# Antibody Fv mutations against a DUF4431 domain-containing protein

The target is a DUF4431 domain-containing protein from Enterobacteriaceae.

Target sequence (residues written without a prefix): MKKIIYLLLLASFHTFAMGENIYDYKNLIGYTVIAVSKIDGNFDGCDYRKPIVLENDMVLRCSSLDFGYAYYPMVVVLSKDMGKGYSIKTIIDNKVYDMEPILKSNKRH

Starting Fv (heavy chain H: and light chain L:, each numbered sequentially): VH: EVKLLESGGGLVQPGGSLKLSCAASGFTFSDHFMNWVRQAPGKGLEWIGEIFPSGNIINYTPSLKDKFIISRDNAKNTLYLQMIKVRSEDTALYYCVRYNDETLGLDSWGQGTLVTVSA VL: QAVVTQESALTTSPGETVTLTCRSSTGAVTTKNYPNWVQEKPDHLFTGLIGGTSNRVPGVPARFSGSLIGDKAALTITGAQTEDEAIYFCALAYHRTVVFGGGTKLTVL

All structures and effects described here are predictions, and none rests on a binding measurement.

## 1. H:F52W, L:Y34L and L:T97D

This combination is predicted to be strongly deleterious, so the starting Fv remains the parent sequence. In the parent, H:F52 rests against Y48, and L:T97 only grazes R49. L:Y34 hydrogen-bonds to D47 and packs against D47, R49 and K50. Leucine lacks tyrosine's ring and hydroxyl, and tryptophan may crowd Y48, but the variant has no reliable pose and the three effects cannot be separated.

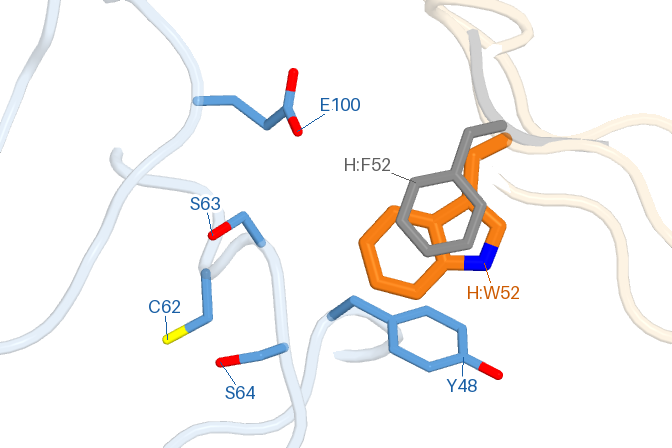
H:F52W overlaid on the parent pose near Y48, S63 and E100, with the old side chain gray, the new one orange and target residues blue. These views use one predicted model apiece and draw its polar contacts as dashes; the text follows the consensus of the predictions, so the two can differ.

## 2. H:N59S, H:L104T and L:Y34K

The modelled interface deteriorates sharply, and the variant is dropped. Its binding mode is uncertain, leaving only the old contacts as a guide. Serine may be too short to keep the H:N59 hydrogen bond to Y48, and threonine offers K50 less nonpolar surface than H:L104. Lysine at L:34 could pair with D47, but would also bring positive charge close to R49 and K50.

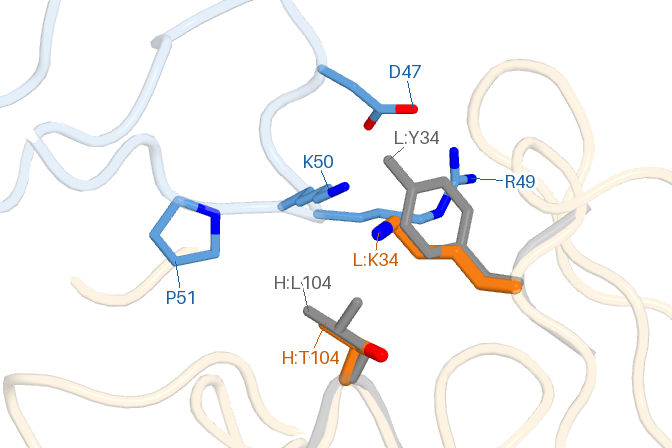
L:Y34K and H:L104T overlaid on the parent pose, with D47, R49, K50 and P51.

## 3. H:E50Y, H:F52R and L:Y94N

These mutations are predicted to be highly deleterious together and are not kept. In the parent's CDR-H2, H:E50 and H:F52 both lie against Y48, and the glutamate also hydrogen-bonds to it. Replacing both plausibly disrupts the site that holds this ring, although no dependable pose confirms it. L:Y94 bonds to R49 through its backbone, which asparagine could in principle also do.

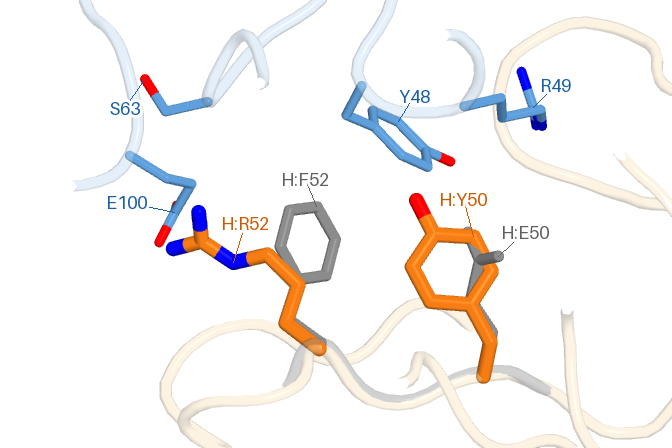
H:F52R and H:E50Y superimposed on the parent pose beside Y48, R49, S63 and E100.

## 4. H:Y99M, H:D101G and L:Y94D

A large deterioration of the modelled interface leaves the parent sequence unchanged. In CDR-H3, H:Y99 packs against R49 and hydrogen-bonds to its backbone, while H:D101 contacts P51 and forms a salt bridge with R61. Methionine has no hydroxyl, and glycine removes the charge and may loosen the loop. The variant cannot be placed with confidence, and L:Y94D, beside R49, may also contribute.

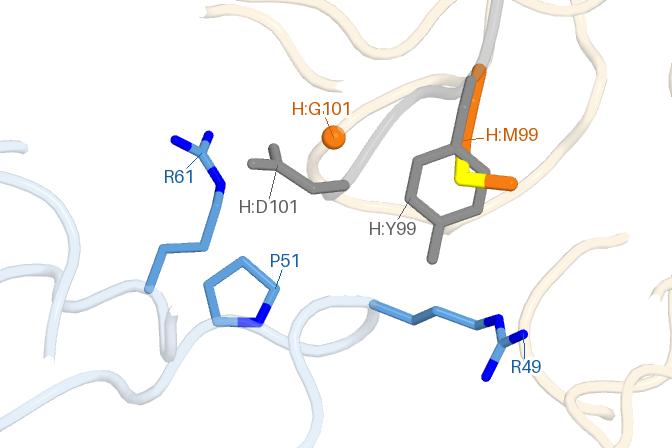
H:D101G and H:Y99M overlaid on the parent pose, with R49, P51 and R61.

## 5. L:H95L

The modelled interface improves, and L:H95L enters the parent sequence. This CDR-L3 position keeps both its backbone hydrogen bond to R49 and its packing against target residue L65. Since the partners are unchanged, the likely explanation is that a nonpolar side chain suits the target leucine better than a polar imidazole does.

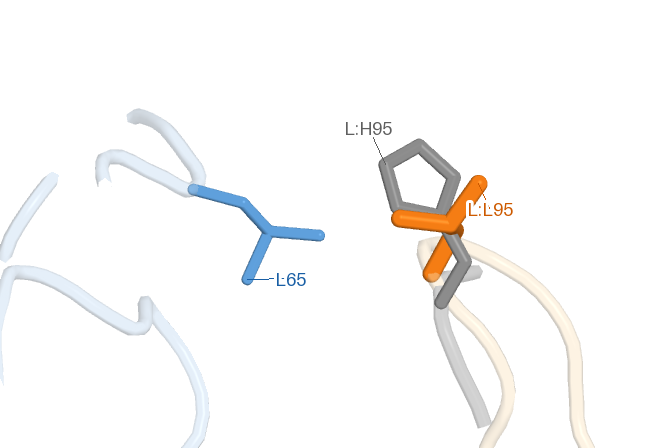
L:H95L beside target residue L65.

## 6. H:D31N

H:D31N is predicted to be neutral and is not adopted. Aspartate at this CDR-H1 position only brushes R61, and asparagine makes similarly faint contact with R61 and N106. Elsewhere, H:F52 gains packing against S63. The negative charge at H:31 appears to contribute little.

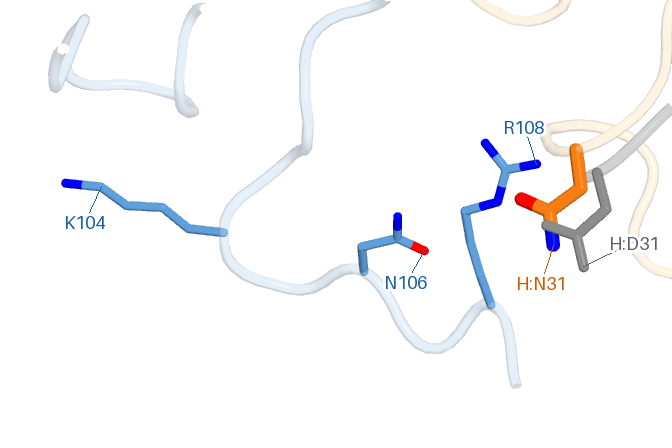
H:D31N with K104, N106 and R108.

## 7. H:F33Y and H:D101S

The pair is predicted to be strongly deleterious, so the parent sequence stands. H:F33 lies against Y48 and R61, where an added hydroxyl may be hard to accommodate. Serine at H:101 cannot keep the salt bridge to R61. No trustworthy pose emerges, and either mutation or both could be responsible.

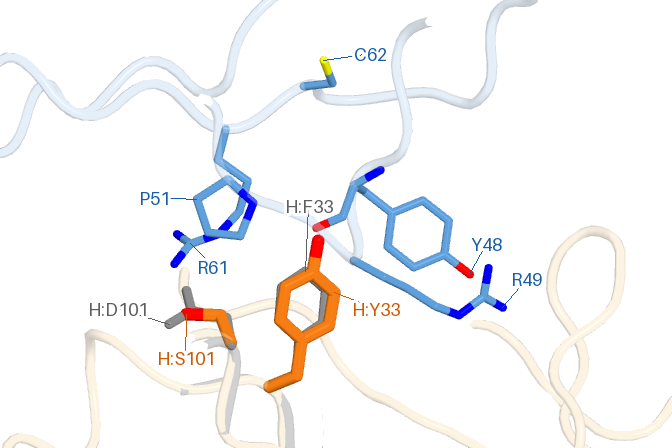
H:D101S and H:F33Y superimposed on the parent pose near Y48, P51 and R61.

## 8. H:D31E and L:R96K

The modelled interface is about as good as before, and neither mutation is retained. The longer H:E31 reaches K104, and H:F52 again picks up S63. Meanwhile, the packing of L:R96 against Y48 gives way to glancing lysine contacts with Y48, R49 and L65 of the target. These changes may cancel, or each may matter little.

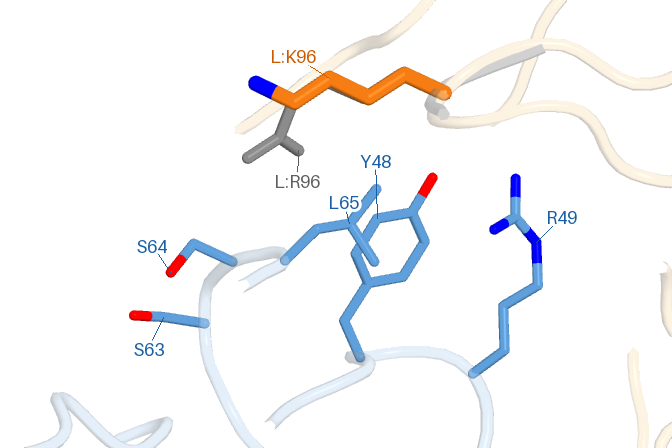
L:R96K with target residues Y48, R49, S63, S64 and L65.

## 9. H:F33P

With H:F33P the modelled interface deteriorates severely, and the mutation is discarded. The variant has no well-defined pose. Proline probably reaches Y48 and R61 less well than phenylalanine, and its constrained backbone, which lacks an amide hydrogen, may distort CDR-H1.

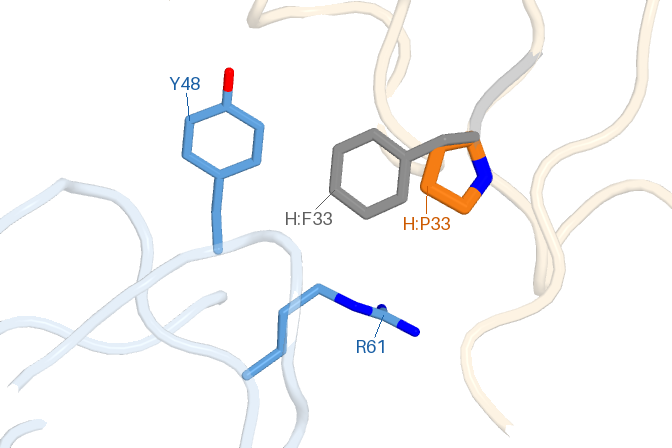
H:F33P overlaid on the parent pose beside Y48 and R61.

## 10. H:D31S and L:K32R

This pair is predicted to be beneficial, and both mutations join the parent sequence. In CDR-L1, L:K32 packs against D44 and hydrogen-bonds to its backbone. Arginine bonds to the backbones of D44 and C46, forms a salt bridge with D47 and lies against F67. H:S31 has no persistent target contact, and H:F52 loses its packing against E100. The broad, hydrogen-donating guanidinium group seems well suited to this acidic loop, though the variant does not isolate its effect.

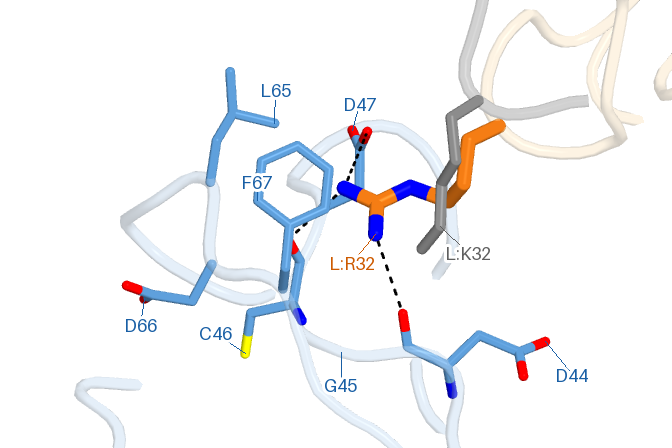
L:K32R with D44, C46, D47 and F67.

## 11. L:R96N

In this background, L:R96N is predicted to be strongly deleterious and is not kept. The parent's arginine in CDR-L3 rests against Y48. A shorter, uncharged residue might alter that packing or the shape of the loop, but without a reliable pose the cause remains open.

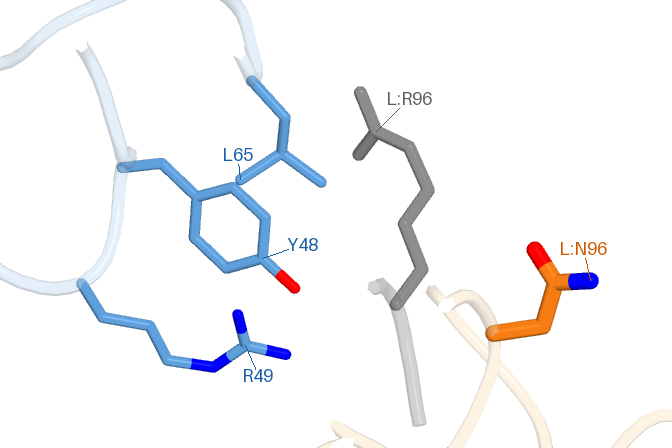
L:R96N overlaid on the parent pose near target residues Y48, R49 and L65.

## 12. H:S31N, L:R32K and L:R96N

The modelled interface deteriorates greatly, and the parent sequence is retained. The Fv shifts on the target, and H:L104 loses contact with K50. L:K32 merely grazes D44, giving up arginine's hydrogen bonds, salt bridge and packing, while H:N31 just brushes R61. L:N96 still lies against Y48, so loss of that contact does not explain the result.

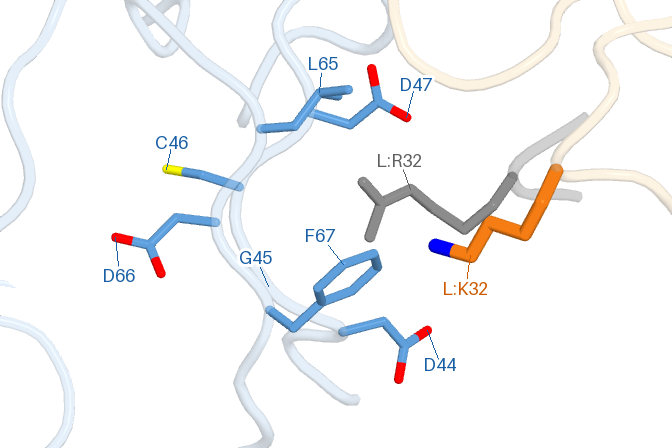
L:R32K beside D44, C46, D47 and F67.

## 13. H:S31N, H:F33I and L:R32K

Together these mutations are predicted to be beneficial, and the variant becomes the parent sequence. H:I33 keeps the packing against Y48 and R61, and H:N31 gains a backbone hydrogen bond to R61. CDR-H2 engages further, with H:F52 against S63 and E100 and the H:S54 backbone bonded to E100. On the light chain, L:K32 trades arginine's network for faint contact with D44 and D47, and L:R96 loses its packing against Y48.

This sequence differs from the neutral variant 6 only by H:F33I, which points to isoleucine as the source of the gain. Its smaller hydrophobic side chain may let the heavy chain settle closer to the target.

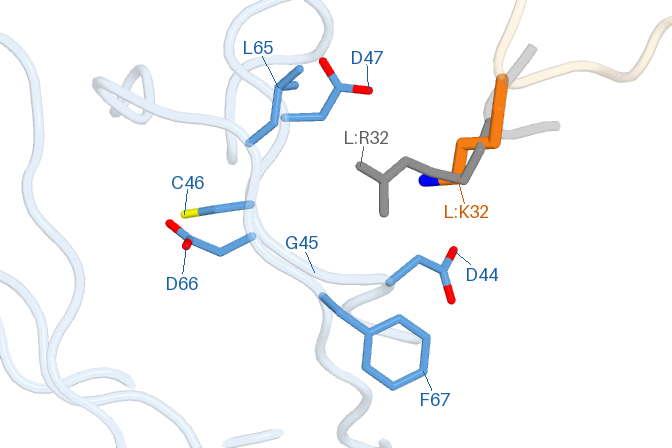
L:R32K with the D44 to D47 segment and F67.

## 14. L:K32V

L:K32V is predicted to be highly deleterious and is rejected. Lysine only skims D44 and D47, and valine makes no lasting contact. Elsewhere, H:N31 loses its bond to R61, H:S54 its packing against P101 and H:L104 its packing against K50. New contacts from H:F52 to R61 and from the L:Y94 backbone to R49 do not compensate. The local contacts hardly explain so large an effect, but positive charge near the acidic loop may help orient the Fv.

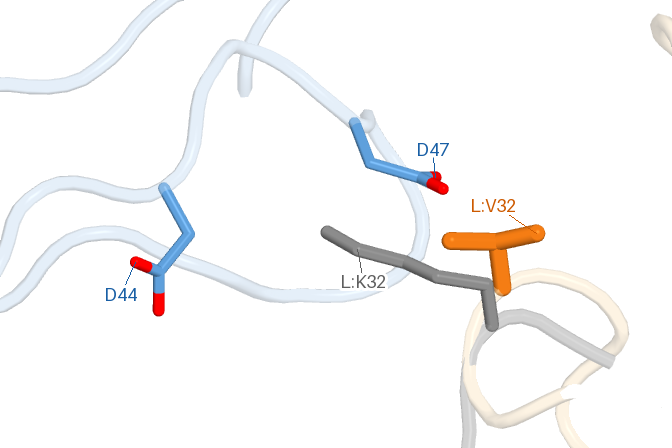
L:K32V near D44 and D47.

## 15. L:R96N and L:V98T

The predicted effect is neutral, so the parent sequence stays. L:N96 packs against Y48, replacing arginine's slight contacts with Y48, R49 and the S63 to L65 stretch. L:98 only grazes R49 as either valine or threonine. The contrast with variants 11 and 12 suggests that L:R96N depends on context, with H:I33, L:T98 or both making it tolerable.

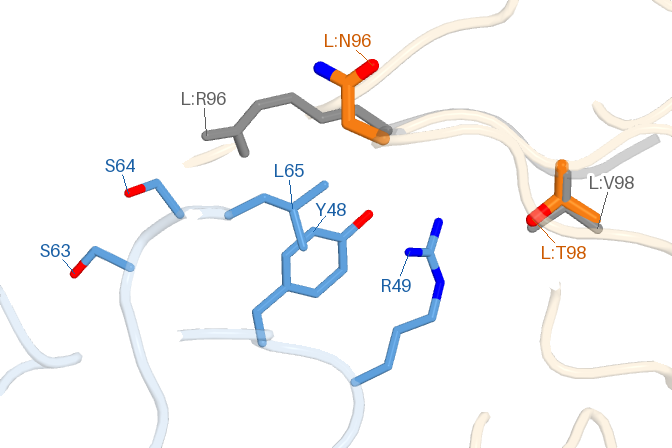
L:R96N and L:V98T with target residues Y48, R49, S63, S64 and L65.

## Final sequence and what the predictions favor

Variant 13 is the best design overall, with a confidently modelled interface that is predicted to be far better than the starting one. Its net mutations are H:D31N, H:F33I and L:H95L.

Final Fv: VH: EVKLLESGGGLVQPGGSLKLSCAASGFTFSNHIMNWVRQAPGKGLEWIGEIFPSGNIINYTPSLKDKFIISRDNAKNTLYLQMIKVRSEDTALYYCVRYNDETLGLDSWGQGTLVTVSA VL: QAVVTQESALTTSPGETVTLTCRSSTGAVTTKNYPNWVQEKPDHLFTGLIGGTSNRVPGVPARFSGSLIGDKAALTITGAQTEDEAIYFCALAYLRTVVFGGGTKLTVL

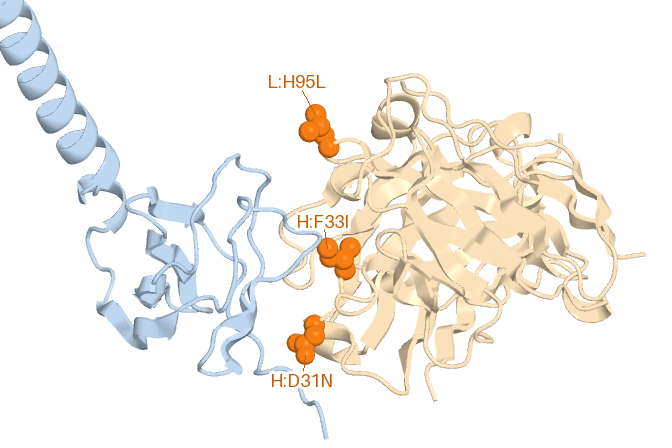
The final complex, with the target pale blue, the Fv pale orange and side chains that differ from the start as orange spheres.

The predictions favor a binder that surrounds the target's D47 to P51 loop and reaches R61. H:E50 and H:N59 hydrogen-bond to Y48 while the aromatic H:F52 packs against it. H:Y99 and L:Y34 supply rings against R49 and hydrogen bonds to the loop, supported by the CDR-L3 backbone. The nonpolar H:L104 meets K50, the acidic H:D101 pairs with R61, and the small, polar H:S54 bonds to E100.

Around this core, the models prefer isoleucine at H:33, leucine at L:95 and a basic residue at L:32. H:31 accepts several polar side chains, while tolerance at L:96 depends on the background. The predictions argue against proline at H:33 and valine at L:32. They also disfavor every tested replacement of the core aromatic and acidic residues, although those occur only in combinations, so their individual importance is unresolved.